Sequence variants of a nanobody designed against a RidA family protein

The target is a RidA family protein from Pseudomonadota.

Target sequence: MTLTTKVKISSGGAYESVFGYSRAVKADNQLHISGTCATPDFEKADAYEQTKSIMNTIASVIQQADMEMEDVVRTVVYVRDINDAEKVAKAHLETFGTIRPASTIVQVDSMLRTWQRVEIETYAIR

Starting nanobody, numbered sequentially along the chain: EVQLVESGGGLVQPGRSLTLSCAASGFDFSDNDMGWYRQAPGKQRELVALIIFGLTYYADSVKGRFTISRDNAKNSIYLQMNSLRPEDTALYYCAKLRGDPLTPPEKIADYWGQGTQVTVSS

This is the structural model for those sequences.
Amino acid sequence: MTLTTKVKISSGGAYESVFGYSRAVKADNQLHISGTCATPDFEKADAYEQTKSIMNTIASVIQQADMEMEDVVRTVVYVRDINDAEKVAKAHLETFGTIRPASTIVQVDSMLRTWQRVEIETYAIR
Amino acid sequence: EVQLVESGGGLVQPGRSLTLSCAASGFDFSDNDMGWYRQAPGKQRELVALIIFGLTYYADSVKGRFTISRDNAKNSIYLQMNSLRPEDTALYYCAKLRGDPLTPPEKIADYWGQGTQVTVSS
């Protein structure tokens, strides 16, 4: 079995050393982006706006990995309230309408912050 | 209006212990991370300890000697300082942290209190 070349991508954020994680890991041509929530500026925003914040962060990480949004093959969407799925889907369609990754959307009991409505895992392959 | 009120500072001899307290108000305390910073005369403010969802992080200079804790029922955080050294002399600030995992530890503090003075001398 051959070891995969792994490059850790850091945001420099405080949580990485505390929780023992990376913003993303590029393993050969596969990019694994950590679960992403909206930035705190979106604390009072609905799920549509929170998802747009998430997409901006994901795009930045993908660019940092020298990849493109067109390389995204899967999203996994966690929502606090399944009734937000329509709002999340609207933002997802605006970002991925032509890219059309595989996708999952499910409700979960909680995320790290009580105000977070949406968390998205993203995977890309080139 | 975020308010952070530090207390418990004082003059102590080297090797002794001191407990700092910070009472917080004006925000949802249990949904926010907290920390302690300090500033010695003529130096930049530096990170001492963070408490993020009950997990702790310490500057190398205090690791093993200081312990941060929180009590959500009292909207308070604490800093237990053991084996104090003259180098620990500083104004100690309670801080509310920005809940943004993308922000580095030295820049994550959003609000500070007025500080409480700790002086360690013979």

All structures and binding outcomes described here come from computed predictions, and none is measured.

The first variant carries P101E, at a CDR3 proline that rests against target Tyr15. The edit is likely an improvement on the starting design. Glu101 keeps that contact and forms a salt bridge with target Arg23, which probably accounts for the gain. This variant becomes the reference, the best design so far, on which further edits are made.

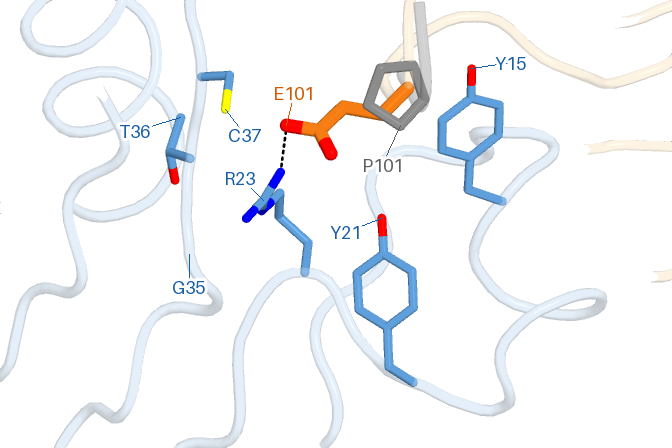
P101E near target Tyr15, Tyr21 and Arg23, with the old side chain gray, the new one orange and target residues blue. Dashes in these pictures mark polar contacts in a single prediction; the discussion ignores those that don't recur across predictions.

E101Q neutralizes the partner of target Arg23, and I108E replaces a CDR3 residue touching target Ala14 and Tyr15. Compared with the reference, the pair is predicted to reduce affinity. Gln101 has a backbone hydrogen bond to target Ser11 but no salt bridge, and Glu108 has no stable contact. Either loss could be responsible.

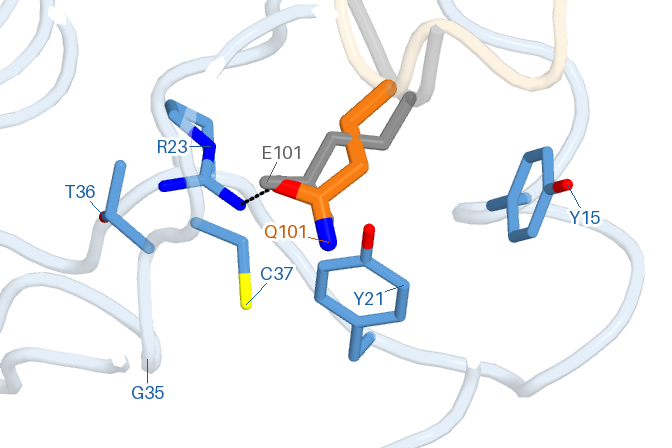
E101Q near target Tyr15, Tyr21 and Arg23.

D31P replaces a CDR1 aspartate hydrogen-bonded to target Arg113 and Thr114, while L55R replaces a CDR2 leucine lying against target Val18 and Phe19. Introduced into the reference, they produce a loss in predicted binding. The complex cannot be modelled reliably, so new contacts are unknown. Proline cannot reproduce the aspartate's hydrogen bonding, and arginine may suit the nonpolar patch poorly.

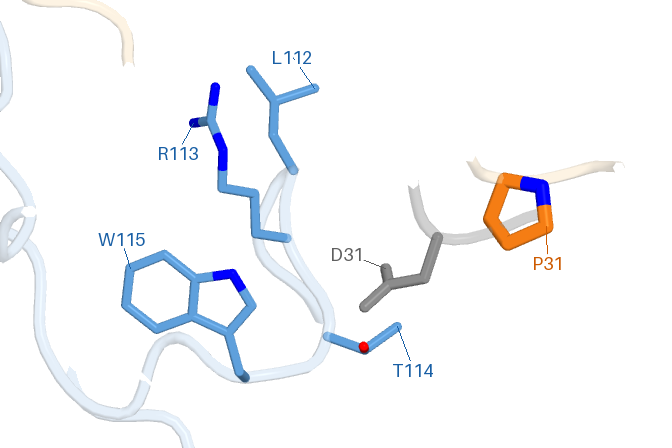
D31P near target Arg113 and Thr114.

The binder is next altered by L102F, at a CDR3 leucine touching target Thr57. Its modelled grip stays about the same, and the reference stands. Phe102 also reaches target Ser11 and Arg23, and binder Glu101 gains a backbone hydrogen bond to that serine. These gains may be offset as binder Tyr57 and Glu101 lose contact with target Val18 and Tyr15, respectively.

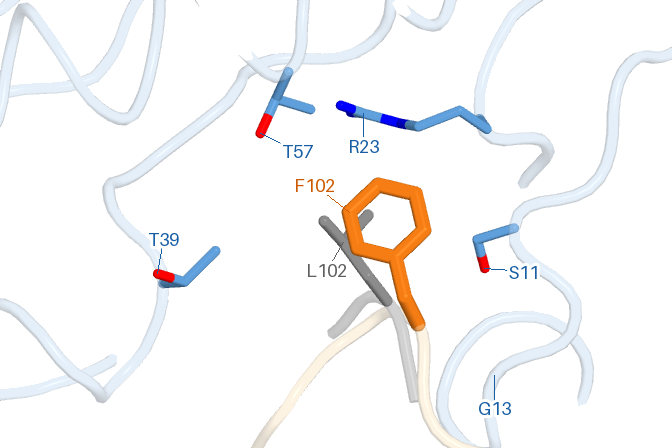
L102F near target Ser11, Arg23 and Thr57.

D31L removes the aspartate bonded to target Arg113 and Thr114, and R98K changes the CDR3 arginine paired with target Asp41. If tested, this variant should come out behind the reference. No dependable structure emerges to explain the result, although leucine's lack of side-chain hydrogen bonds or lysine's shorter reach could contribute.

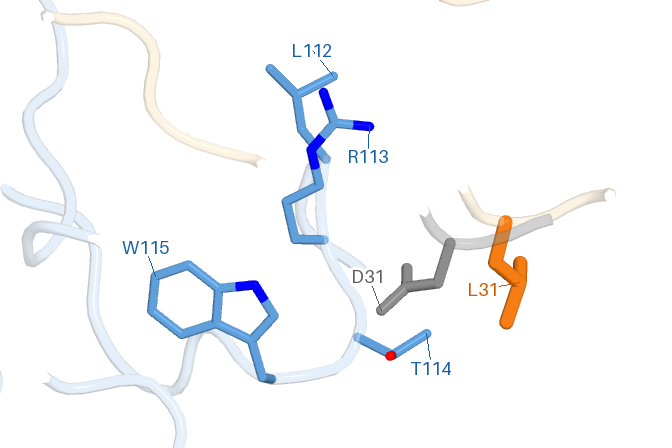
D31L near target Arg113 and Thr114.

D31I replaces the same aspartate, and L102Q makes the residue against target Thr57 polar. The combination is likely a large setback. The binder's placement is too uncertain to assign contacts, but lost hydrogen bonds at position 31 and poorer packing at 102 are both plausible.

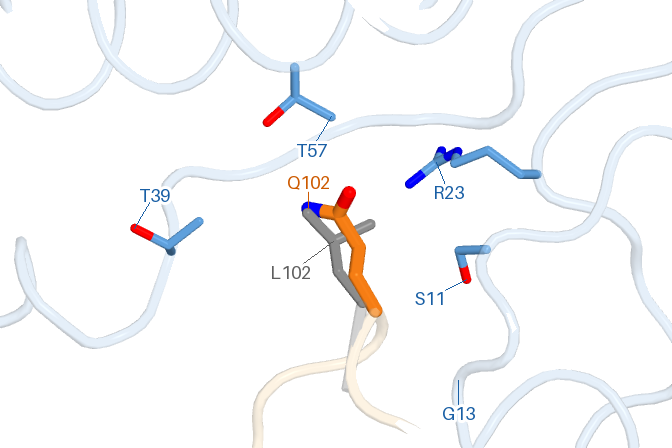
L102Q near target Ser11, Arg23 and Thr57.

F53V shrinks a CDR2 residue that meets target Phe19, Leu112 and Arg113. It is predicted to roughly preserve affinity and is not adopted. Val53 retains the first two contacts, which appear sufficient in this background.

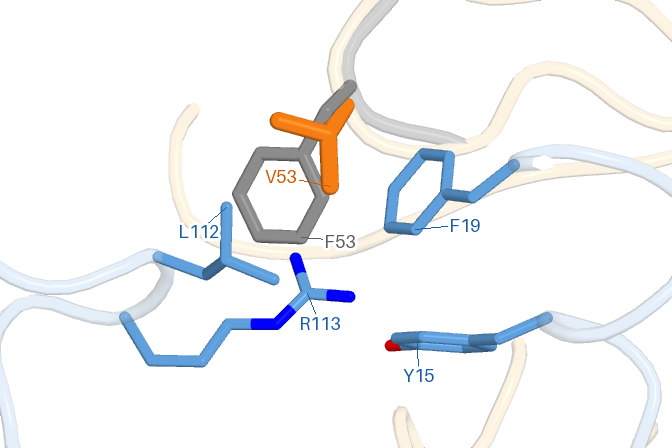
F53V near target Phe19, Leu112 and Arg113.

G99A and T103V both lie in CDR3, where Gly99 grazes target Tyr15, Pro40 and Arg113, and Thr103 shares a backbone hydrogen bond with target Ala14. Together they produce no net change in computed binding, and neither is kept. Ala99 settles against target Arg113, while Val103 retains the hydrogen bond, presumably because it requires only main-chain atoms.

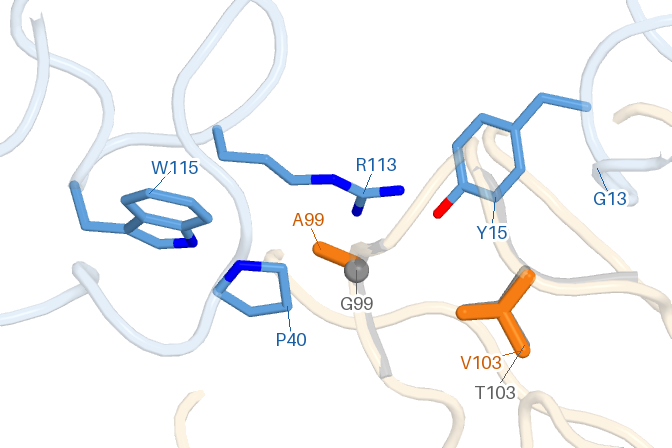
G99A and T103V near target Gly13, Tyr15, Pro40 and Arg113.

I52L alters a CDR2 residue against target Tyr15, Val18 and Phe19, and is combined with L102F beside target Thr57. The predicted grip tightens, and this variant becomes the reference. Leu52 exchanges target Phe19 for Ala14, and Phe102 again spans target Ser11, Arg23 and Thr57. Binder Asp33 gains packing with target Tyr15, binder Glu101 shifts from that tyrosine to target Ser11, and binder Thr103 loses its backbone bond. Since L102F alone is neutral, the benefit probably comes from I52L or from the two acting together.

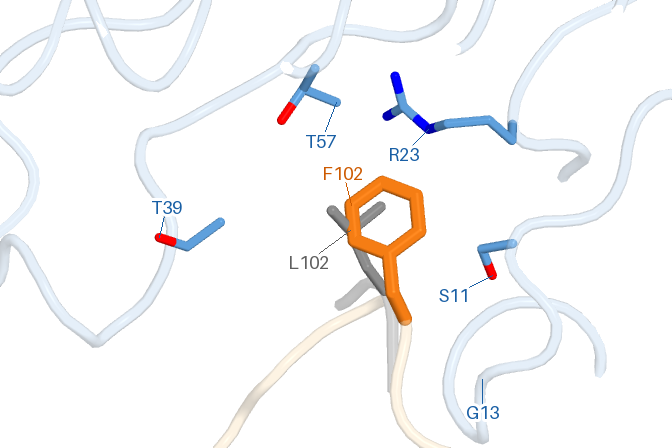
L102F near target Ser11, Arg23 and Thr57.

L55W enlarges the residue against target Val18 and Phe19, while F102I removes the ring across target Ser11, Arg23 and Thr57. The variant is expected to fall far behind the reference. Trp55 keeps both partners, but Ile102 touches only target Ser11, and binder residues 52, 53 and 101 lose some packing. Reduced coverage at 102, displacement by the bulky tryptophan, or both may be responsible.

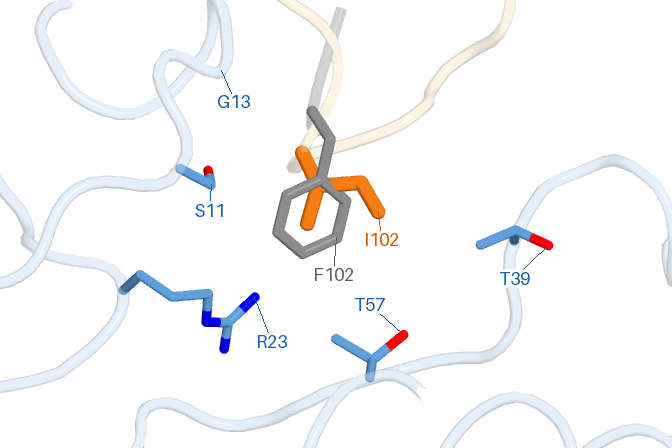
F102I near target Ser11, Arg23 and Thr57.

F53Y adds a hydroxyl to the ring now contacting target Tyr15, Phe19, Leu112 and Arg113, and Y57S shortens a CDR2 residue on target Val18. The pair is likely a setback. Tyr53 hydrogen-bonds to the backbone of target Leu112 but leaves both aromatic partners, and Ser57 makes only glancing contact. Binder Thr103 regains its backbone bond, whereas binder Asp31 loses its bond to target Arg113 and binder Leu52 loses packing. The new polar contacts apparently do not repay these losses.

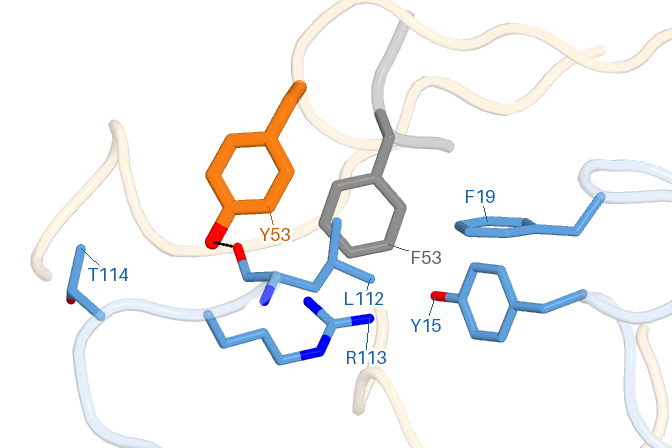
F53Y near target Tyr15, Phe19, Leu112 and Arg113.

Y57D replaces the tyrosine on target Val18, and I108A trims a residue that now only brushes target Tyr15. The pair is predicted to enhance affinity, and both edits enter the reference. Asp57 still touches target Val18 and adds a hydrogen bond to target Ser17, while Ala108 has no persistent contact. That bond is a plausible cause, although neither edit is examined alone.

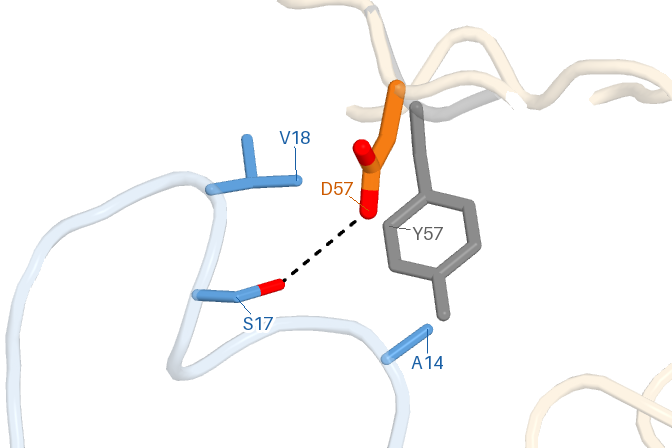
Y57D near target Ala14, Ser17 and Val18.

T103V changes a residue now only skimming target Gly12, Gly13 and Ala14. Introduced alone, it produces no net change in predicted binding and is not retained. Val103 lies just as loosely, suggesting that the threonine hydroxyl contributes little.

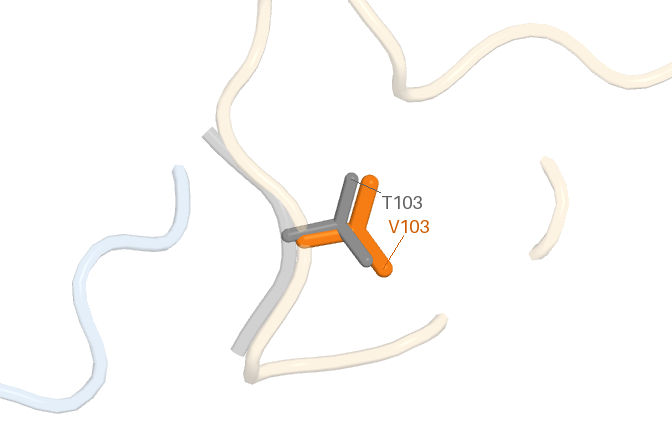
T103V, with no target residue close enough to be drawn.

F53V removes the ring among target Tyr15, Phe19, Leu112 and Arg113, and G99A adds a methyl near target Tyr15, Pro40 and Arg113. The modelled grip is greatly loosened. Val53 packs only with target Leu112, though it gains a backbone hydrogen bond to target Tyr15. Ala99 meets target Pro40, while binder Asp100 loses that proline and binder Arg98 loses its salt bridge to target Asp41. Each edit appears in an earlier neutral variant, so the penalty probably reflects their combination or the changed reference.

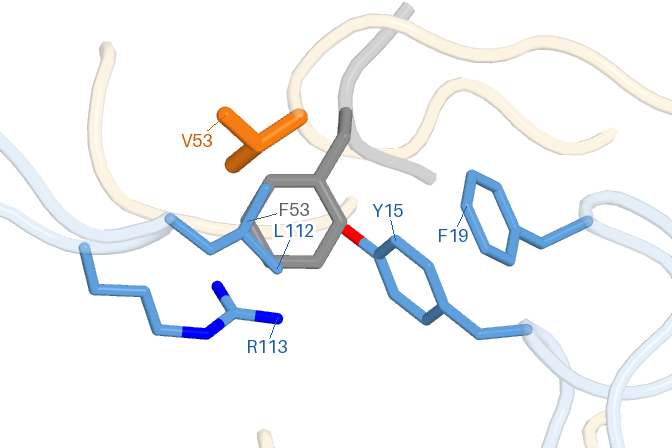
F53V near target Tyr15, Phe19, Leu112 and Arg113.

D31W and F53Y change two neighbors of target Arg113: the aspartate bonded to target Thr114 and the ring against target Tyr15, Phe19 and Leu112. If tested, the variant should trail the reference by a wide margin. Trp31 scarcely reaches the arginine, and Tyr53 engages only target Leu112. The loss of both the aspartate's hydrogen bonds and the aromatic packing is a likely explanation.

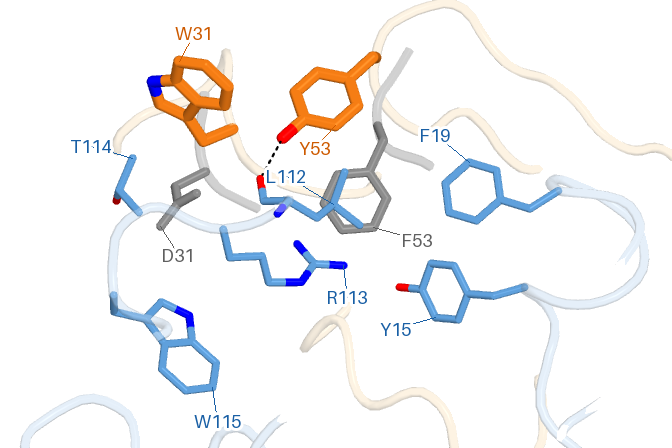
F53Y and D31W near target Phe19, Leu112, Arg113 and Thr114.

K107L changes a CDR3 lysine with no lasting target contact. The edit is likely a wash and is not kept. Leu107 also finds no steady partner, consistent with a position outside the interface.

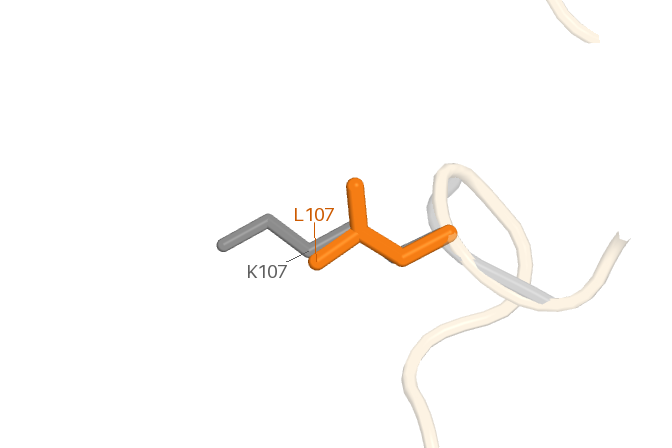
K107L, with no target residue near enough to show.

S30D adds a charge at a CDR1 serine that has no regular partner on the target. It is predicted to preserve affinity, and the reference is unchanged. Asp30 remains unengaged, which probably explains the lack of effect.

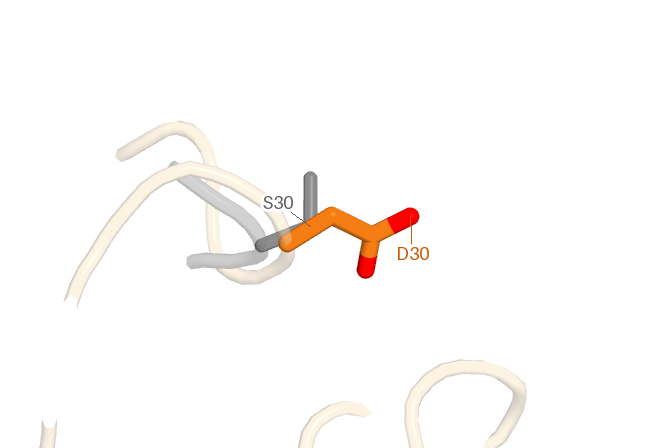
S30D, with no target residue within drawing range.

D31Y replaces the aspartate that packs and hydrogen-bonds with target Arg113 and Thr114. On its own, it produces a large loss in computed binding. Tyr31 merely rests against target Thr114, and binder Leu52 and Phe53 lose packing, although binder Gly99 gains a backbone bond to target Tyr15. This suggests that the aspartate both anchors CDR1 and helps seat CDR2.

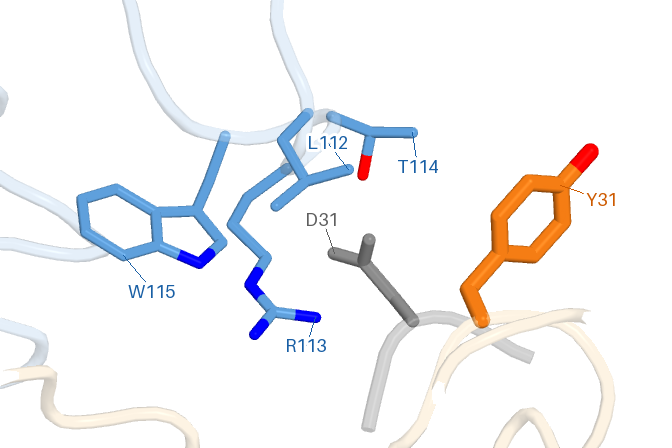
D31Y near target Arg113 and Thr114.

The best design overall carries I52L, Y57D, P101E, L102F and I108A. It is predicted to bind far better than the starting nanobody, with moderate confidence in the modelled interface.

Final sequence: EVQLVESGGGLVQPGRSLTLSCAASGFDFSDNDMGWYRQAPGKQRELVALILFGLTDYADSVKGRFTISRDNAKNSIYLQMNSLRPEDTALYYCAKLRGDEFTPPEKAADYWGQGTQVTVSS

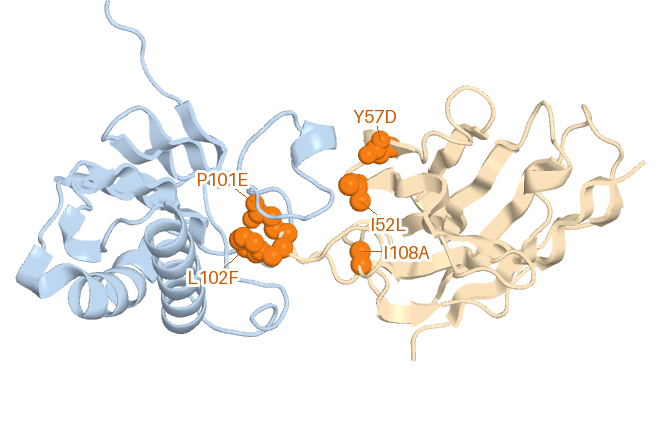
The final complex, with the target pale blue, the binder pale orange and side chains that differ from the start as orange spheres.

Against this target, the predictions favor polar anchors around a hydrophobic center. The anchors are binder Asp31 at target Arg113 and Thr114, binder Asp33 at target Tyr15 and Arg113, binder Arg98 at target Asp41, and binder Glu101 at target Arg23 and Tyr21. In the center, binder Leu52, Phe53 and Leu55 supply nonpolar surface for target Tyr15, Val18, Phe19 and Leu112. Alongside their companion edits, an aromatic ring at binder position 102 and an aspartate at 57, able to bond with target Ser17, are also favored.

The predictions most consistently disfavor replacing binder Asp31. They also argue against neutralizing position 101 or placing arginine or tryptophan at 55, tyrosine at 53, lysine at 98, or glutamine or isoleucine at 102, although that evidence comes from paired edits. Binder positions 30, 103 and 107 tolerate the substitutions tried, without predicted gain.